# Fitting a nanobody to the sheet of HPr

A glutamate juts from a strand of the phosphocarrier protein HPr, placing a negative charge in the site this nanobody is designed to cover. The target, from a bacterium of the Terrabacteria group, also offers a methionine, a leucine and further glutamates nearby.

Target sequence: MIIVRHKVGLHARPAAMFVKTAIKYTSQITVENLCNQSEPVNAKSILGILSSGVEMNHQIQITAEGEDEEEAVAALCELIETNFGEAH

Starting nanobody: EVQVVESGGGLVQPGGSLRLSCAASGFSSSSRLLHMGWYRQAPGNQHERVAIIDSSGKAVYPDSVKGRFTISRDNAKNTGYLQMNSLKSEDTAVYYCAAVIRGSLRKRYWGQGTQVTVSS

Folding the sequences together gives this model.
């Protein structure tokens, strides 16, 4: 479980980078916005990510299932923690 | 087939305690409970998440219940628990358990709810 700190949440460039990172892995990956009632969404779908409504300071649950599930979660968490490559 | 059943609700005085249970069943032995959450809904309000616990045992709470509520899990029984202490009248709600199961990541399985009433 991780907090998205980017001022636009998971929209625009952050959403594109998140999806671009997620598609590198073979695992099934879902994102669940813990701050609203949305269902888990496919992390590899830009439309799915945008529909999850993740805003600044929202908490999300990333879940992966597959051969590279641990690597997938680690990469996505690192992307969020490094603020999508932007200065903190 | 997958079933989530809550229990342990009831009537309690302010300052009292209750322990809720959530049993998840109906999935194959090759599957397992990934994470589980407790949600509550008072009349006229939307669901509020009051606890979530992941497969590693990490738990997260909103400020409204932090320090008073504790979520735990027994992986051998696929059961989660919510210990509610120092209950207040504003904790009155129907409490729902929701579970995510390996092999069905895109689906959150909900129980039917258990009523918790805090009243003097």
């Amino acid at each position: 479980m991780i907090i998205v700190r980017h001022k636009v949440g998971l929209h625009a460039r952050p959403a594109a980078m998140f999806v671009k990172t997620a598609i590198k892995y073979t695992s099934q990956i879902t994102v669940e916005n813990l701050c609203n009632q949305s269902e888990p969404v496919n992390a590899k779908s830009i439309l799915g990510i945008l529909s999850s409504g993740v805003e600044m300071n929202h908490q999300i649950q990333i879940t992966a299932e597959g051969e590279d599930e641990e690597e997938a979660v680690a990469a996505l968490c690192e992307l969020i923690e490094t603020n999508f490559g932007e200065a903190h | 087939e997958v079933q989530v059943v809550e229990s342990g609700g009831g009537l309690v005085q302010p300052g009292g305690s209750l322990r809720l249970s959530c049993a998840a069943s109906g999935f194959s032995s090759s599957s397992r409970l990934l994470h589980m959450g407790w949600y509550r809904q008072a009349p006229g309000n939307q669901h509020e998440r009051v606890a979530i616990i992941d497969s590693s045992g990490k738990a997260v709470y909103p400020d409204s219940v932090k320090g008073r509520f504790t979520i735990s899990r027994d992986n051998a029984k696929n059961t989660g628990y919510l210990q509610m202490n120092s209950l207040k009248s504003e904790d009155t709600a129907v409490y729902y358990c929701a579970a995510v199961i390996r092999g069905s990541l895109r689906k959150r399985y909900w129980g039917q709810g258990t009523q918790v009433t805090v009243s003097s």

All structures and binding changes here are computed predictions, with no measurement to confirm them. Each variant is compared with the baseline, the best design so far. Replacements are always in the nanobody, and numbering runs sequentially along each chain rather than following an antibody scheme.

## 1. Arg102Glu

Arg102Glu is disfavored by the calculation. This CDR3 arginine forms salt bridges with target Glu65 and Glu69, while the variant has no reliable pose. Putting an acid beside those acids probably turns attraction into repulsion.

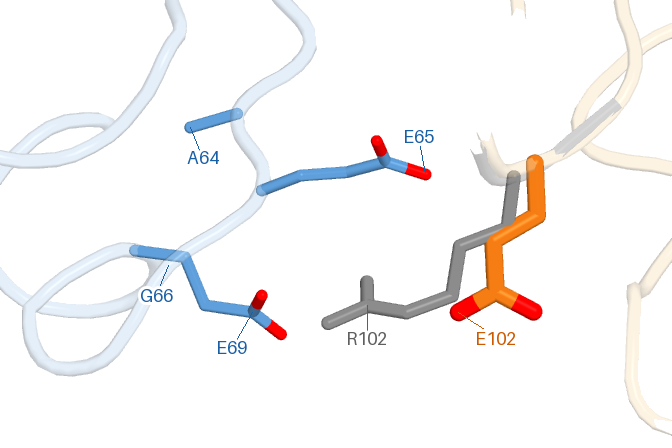
Arg102Glu near target Glu65 and Glu69, with the old side chain gray, the new one orange and target residues blue. Here and below, any dashes link polar atoms that lie close in one sampled model; the text follows the consensus of the predictions, so the two can differ.

## 2. His35Tyr + Ile52Val + Val60Phe

The calculation strongly favors His35Tyr + Ile52Val + Val60Phe, which becomes the baseline. In CDR1, Tyr35 keeps histidine's hydrogen bond to target Glu32 and also rests against target Gln61. The nanobody's Tyr39 gains a hydrogen bond to that same glutamate.

In CDR2, Val52 preserves the packing against target Met1 and Leu34. Phe60 retains valine's contacts with target Met1 and Gln59 and extends to Leu34 and Cys35. The rings plausibly bury more surface, though this variant cannot apportion the credit.

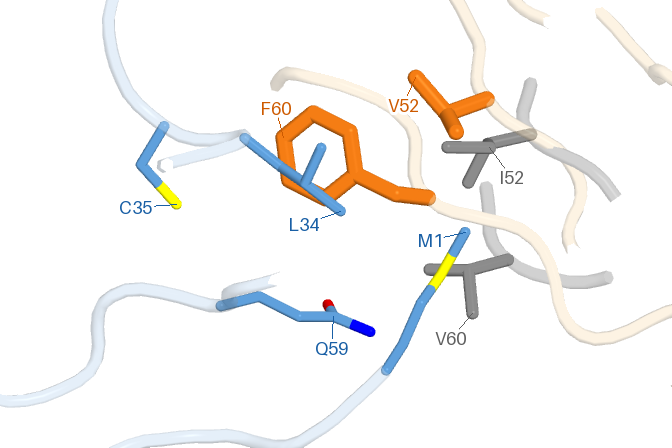
Val60Phe and Ile52Val beside target Met1, Leu34, Cys35 and Gln59.

## 3. Ile53Phe + Gly103Asn + Leu105His

Ile53Phe + Gly103Asn + Leu105His is strongly disfavored. In the baseline, CDR2's Ile53 only grazes target Met1. In CDR3, the Gly103 backbone hydrogen-bonds to target Glu65, and Leu105 lies across target Gln28, Thr30, Thr63 and Ala64. Polar histidine may suit that patch poorly, but the variant cannot be placed confidently and any of the replacements could be responsible.

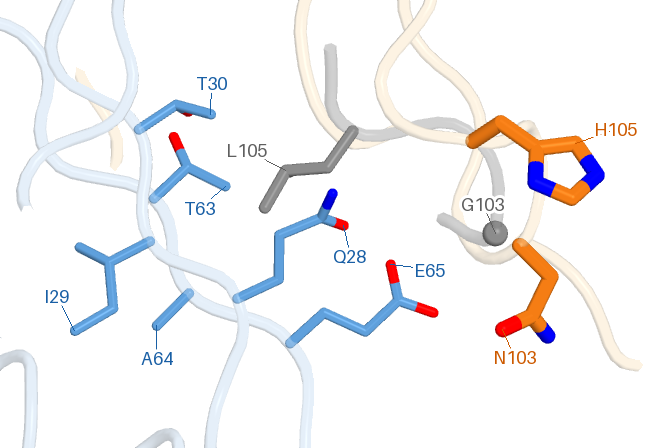
Leu105His and Gly103Asn laid onto the baseline pose, near target Gln28, Thr30, Thr63 and Glu65.

## 4. Phe60Leu + Arg108Ile

Together, Phe60Leu + Arg108Ile are heavily disfavored by the calculation. The first removes the ring covering target Met1, Leu34, Cys35 and Gln59. The second removes a CDR3 charge that pairs with target Glu32, a role isoleucine cannot fill. No dependable pose emerges to show which loss matters more.

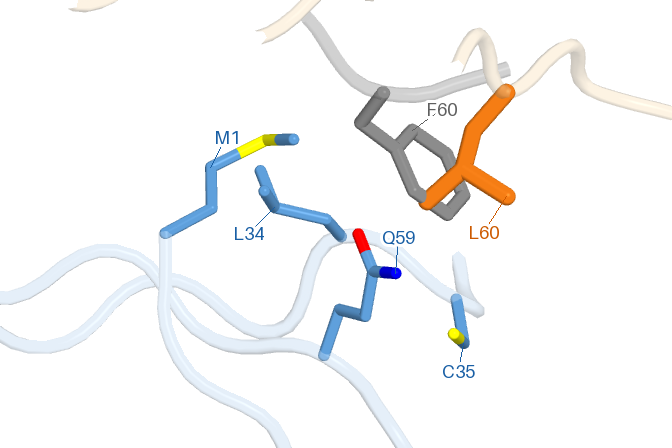
Phe60Leu with target Met1, Leu34, Cys35 and Gln59.

## 5. Ser104Asn + Leu105Arg

The calculation strongly disfavors Ser104Asn + Leu105Arg. CDR3's Ser104 hardly meets target Glu65, whereas Leu105 sits against the target's strands. The variant's contacts are uncertain, but a long, charged arginine may be a poor substitute for compact hydrocarbon there, even on an acidic target.

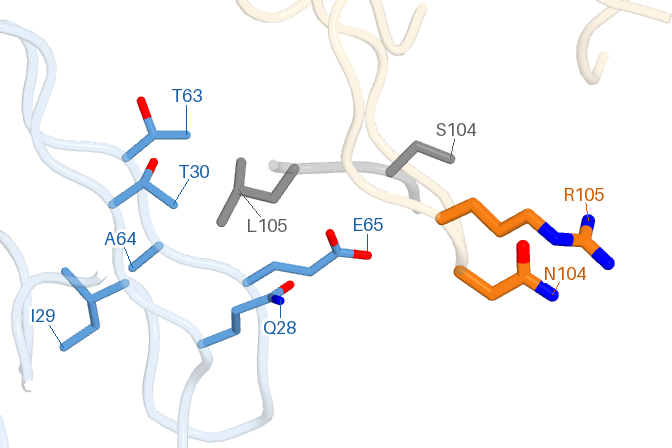
Leu105Arg and Ser104Asn overlaid on the baseline pose, beside target Gln28, Thr30, Thr63 and Glu65.

## 6. Ile53Trp + Leu105Tyr + Arg108Tyr

Ile53Trp + Leu105Tyr + Arg108Tyr is disfavored by a wide margin. Aromatic rings replace the peripheral Ile53, the closely packed Leu105 and the arginine that pairs with target Glu32. Both crowding and lost charge are plausible causes, and the model settles on no clear arrangement.

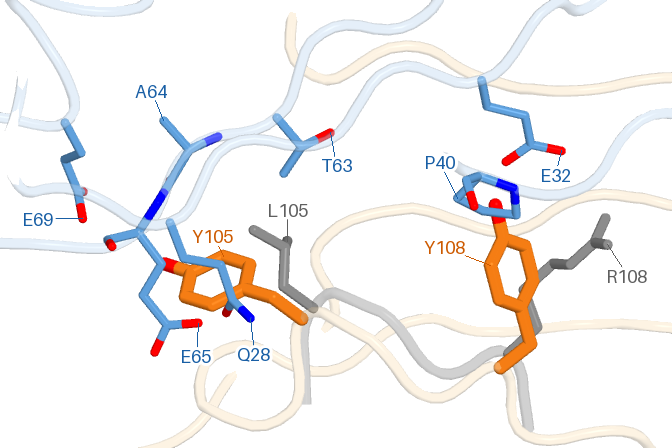
Leu105Tyr and Arg108Tyr on the baseline pose, with target Gln28, Glu32, Pro40 and Glu65.

## 7. Arg108Lys

Arg108Lys is favored by the calculation and carried forward. Lysine keeps the salt bridge to target Glu32 and adds packing against target Pro40, although the nanobody's Lys58 loses a hydrogen bond to the backbone of target Met1. The slimmer side chain may fit better beside the proline while supplying the same charge.

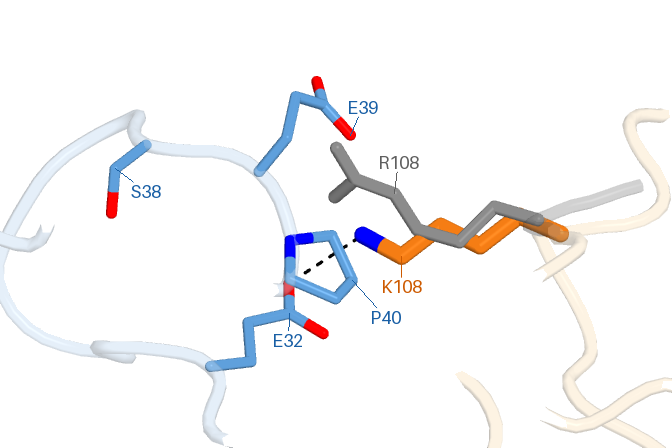
Arg108Lys among target Glu32, Ser38, Glu39 and Pro40.

## 8. Val52Ile

Val52Ile, a return to the starting residue, is disfavored. Valine contacts target Met1 and Leu34, while isoleucine keeps only Met1 despite being larger. Its extra carbon may be awkward to accommodate in this baseline, so valine stays.

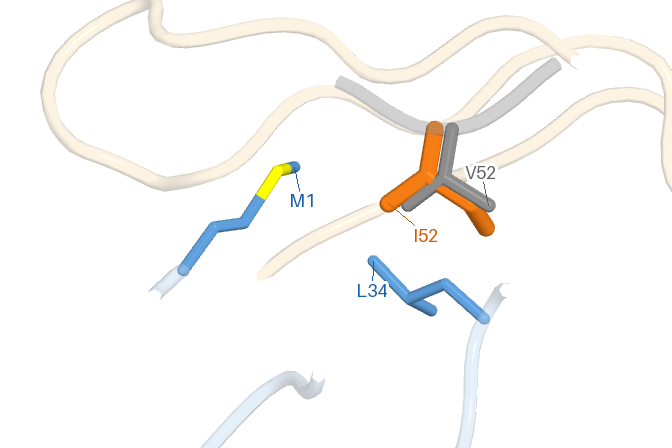
Val52Ile beside target Met1 and Leu34.

## 9. Tyr35Leu + Arg102Leu

The calculation heavily disfavors Tyr35Leu + Arg102Leu. Leucine can reproduce neither Tyr35's hydrogen bond to target Glu32 nor Arg102's salt bridge to target Glu69. The variant lacks a trustworthy pose, perhaps because those acids lose polar partners.

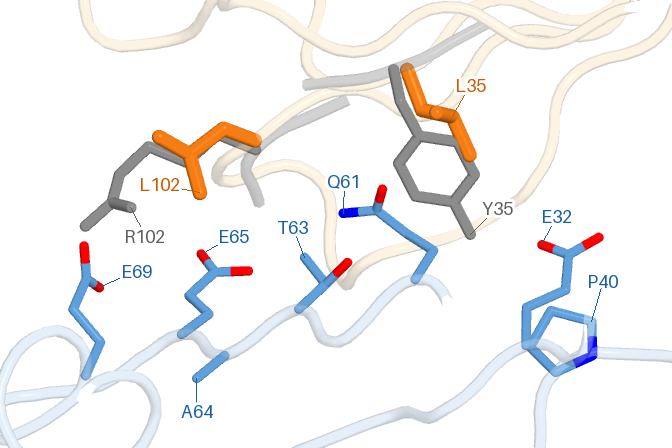
Tyr35Leu and Arg102Leu laid onto the baseline pose, near target Glu32, Gln61, Glu65 and Glu69.

## 10. Leu34Asp + Ala59Pro + Phe60Trp

Leu34Asp + Ala59Pro + Phe60Trp is disfavored by the calculation. Nanobody position 34, in CDR1, still only brushes target Thr63, and position 59, in CDR2, remains marginal. Trp60 keeps most of phenylalanine's contacts but loses target Cys35.

CDR3 changes too: Leu105 trades target Gln28 and Thr30 for Glu65, and Arg102 gains a hydrogen bond to the backbone of target Ala64. The cost could lie in the altered packing or in bringing aspartate toward an acidic surface.

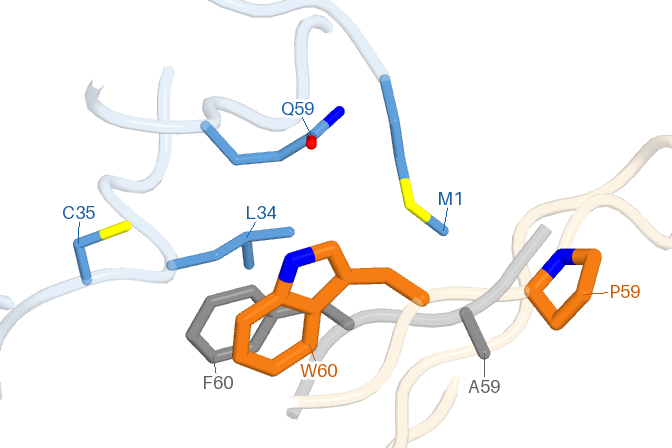
Phe60Trp and Ala59Pro with target Met1, Leu34, Cys35 and Gln59.

## 11. Asp54Phe + Leu105His

The pair Asp54Phe + Leu105His is strongly disfavored. CDR2's Asp54 leans on target Met1 and hydrogen-bonds to its backbone, a bond that a phenyl ring cannot make. Histidine again replaces the leucine lying on the target's strands. The new contacts are unresolved, and neither replacement can be blamed alone.

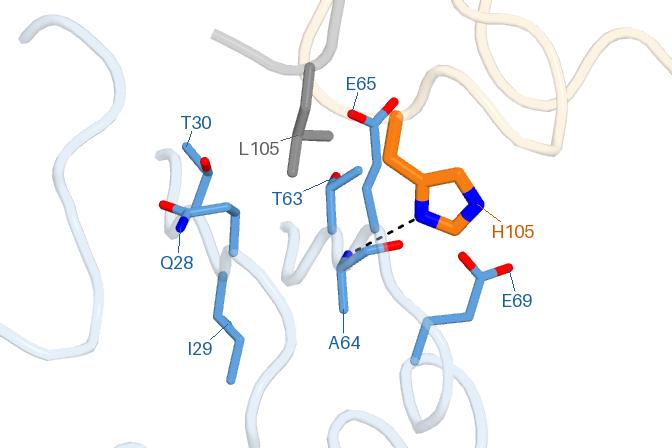
Leu105His near target Gln28, Thr30, Thr63, Ala64 and Glu65.

## 12. Leu34Tyr + Leu105Ile

The calculation favors Leu34Tyr + Leu105Ile, making it the new baseline. Where the nanobody's Leu34 scarcely reaches target Thr63, tyrosine packs against both Thr63 and Glu65 and hydrogen-bonds to the latter. Ile105 keeps leucine's contacts and adds target Glu65, while CDR1's Arg32 gains a salt bridge to target Glu69. Together, the replacements appear to engage this acidic edge more fully.

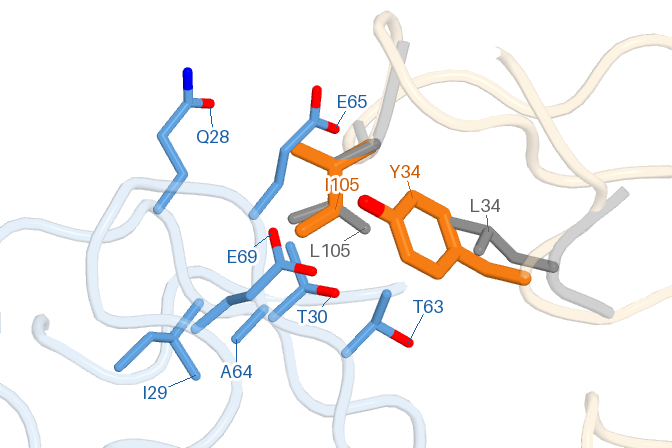
Leu105Ile and Leu34Tyr beside target Gln28, Thr30, Thr63, Glu65 and Glu69.

## 13. Tyr34Leu + Phe60Ala

Tyr34Leu + Phe60Ala is sharply disfavored. Leucine gives up tyrosine's hold on target Thr63 and Glu65, and little Ala60 reaches only target Met1. The nanobody also loses Arg32's salt bridge and Asp54's hydrogen bond, and a backbone bond to target Gln37 passes from framework Arg49 to His47. Removing both rings seems to loosen contacts beyond their own.

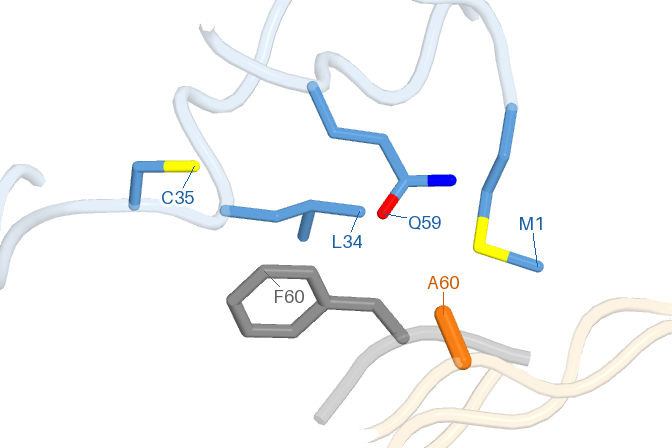
Phe60Ala with target Met1, Leu34, Cys35 and Gln59.

## 14. Gly103Arg

On its own, Gly103Arg is strongly disfavored by the calculation. The backbone hydrogen bond to target Glu65 survives, but arginine adds no salt bridge. Meanwhile, the nanobody's Tyr34 loses its packing and hydrogen bond with that glutamate and bonds to the backbone of target Ala64 instead. A side chain at position 103 may disturb how CDR1 and CDR3 share this space.

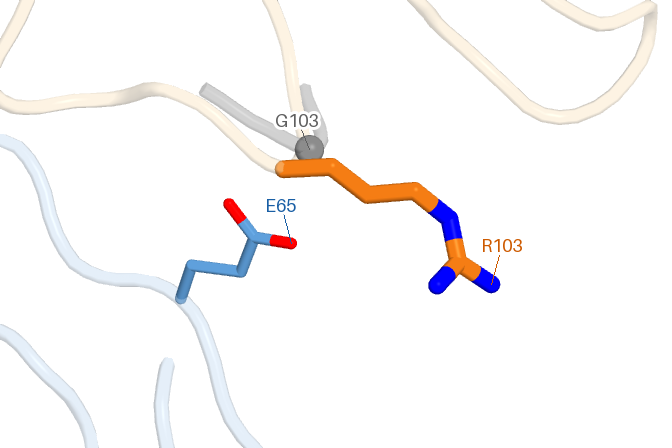
Gly103Arg beside target Glu65.

## 15. Arg32His + Tyr35Lys

The calculation disfavors Arg32His + Tyr35Lys by a large margin. Histidine, shorter and mostly neutral, is unlikely to sustain Arg32's salt bridge to target Glu69. Lysine could in principle pair with target Glu32, but lacks the ring that Tyr35 sets against target Gln61. With no reliable pose, both explanations remain tentative.

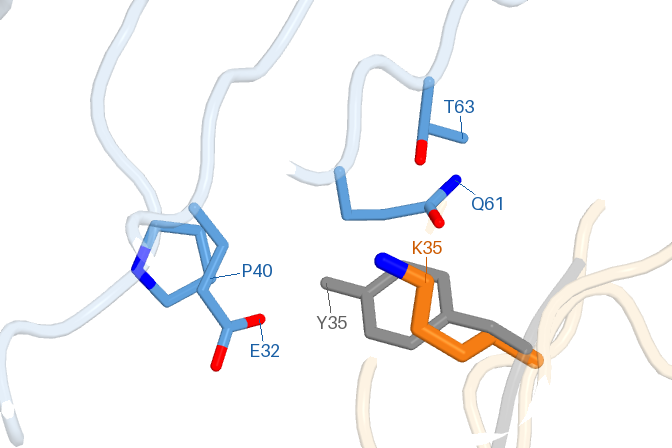
Tyr35Lys overlaid on the baseline pose, near target Glu32, Pro40, Gln61 and Thr63.

## 16. Tyr35His + Asp54Thr

Tyr35His + Asp54Thr is heavily disfavored. In the starting nanobody, His35 bonds to target Glu32 without tyrosine's packing on target Gln61. Threonine, for its part, may not reproduce Asp54's bond to the backbone of target Met1. The variant's placement is too uncertain to confirm either loss.

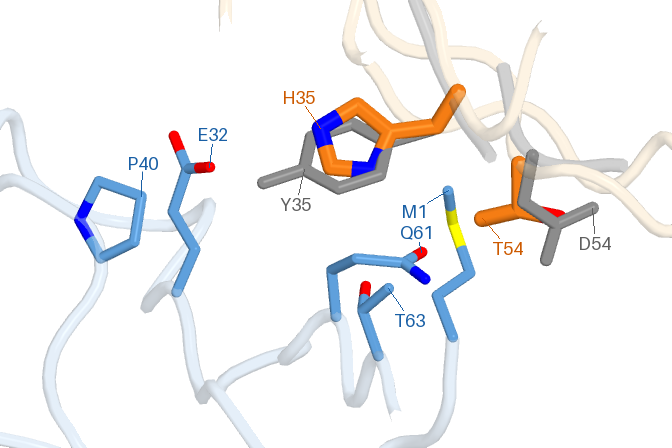
Tyr35His and Asp54Thr on the baseline pose, with target Met1, Glu32 and Gln61.

## 17. Tyr35Trp + Asp54Ser + Arg106Tyr

Tyr35Trp + Asp54Ser + Arg106Tyr is strongly disfavored by the calculation. Tryptophan has no hydroxyl to offer target Glu32, and serine may be too short to reach the backbone of target Met1. CDR3's Arg106 only skims target Gln28, Thr30 and Asn42, although its charge could still matter. No convincing pose separates these possibilities.

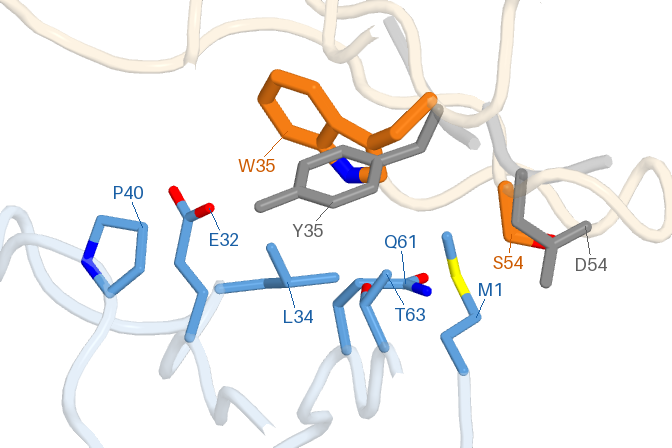
Tyr35Trp and Asp54Ser laid onto the baseline pose, near target Met1, Glu32, Leu34 and Gln61.

## The resulting design

The best design is variant 12, carrying Leu34Tyr + His35Tyr + Ile52Val + Val60Phe + Leu105Ile + Arg108Lys. The calculation strongly favors it over the start, though its interface is predicted with only moderate confidence.

Final nanobody: EVQVVESGGGLVQPGGSLRLSCAASGFSSSSRLYYMGWYRQAPGNQHERVAVIDSSGKAFYPDSVKGRFTISRDNAKNTGYLQMNSLKSEDTAVYYCAAVIRGSIRKKYWGQGTQVTVSS

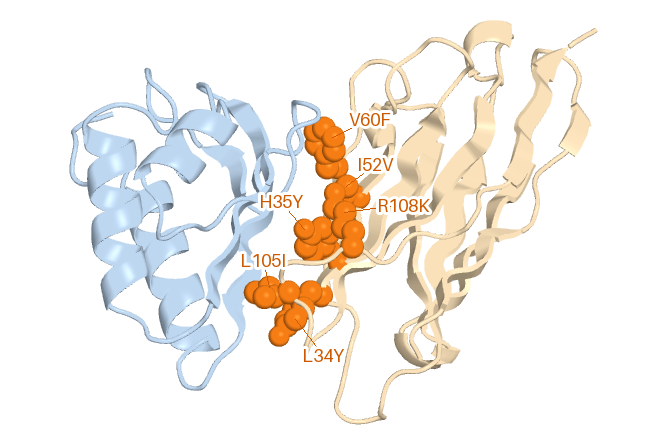
The final complex, with the target pale blue, the nanobody pale orange and side chains that differ from the start as orange spheres.

## What HPr wants from a binder

Around target Glu32, the predictions favor a hydrogen-bonding tyrosine at nanobody position 35 and a positive charge at 108, with lysine preferred to arginine. Framework Arg49 also pairs with this glutamate and bonds to the adjoining target backbone.

Over target Met1 and Leu34, they favor well-sized nonpolar side chains: valine rather than isoleucine at nanobody position 52, and phenylalanine at 60. Alongside them, Asp54 holds the target backbone.

Toward target Glu65 and Glu69, the favored nanobody offers Arg32, Tyr34 and Arg102, keeps glycine at 103, and lays aliphatic Ile105 across the neighboring strands.

The clearest things to avoid are an acid at nanobody position 102 and a bulky arginine at 103. The predictions also weigh against polar or aromatic residues at 105, an uncharged 108, and replacing Tyr35, Asp54 or Phe60, though that evidence comes from combined replacements.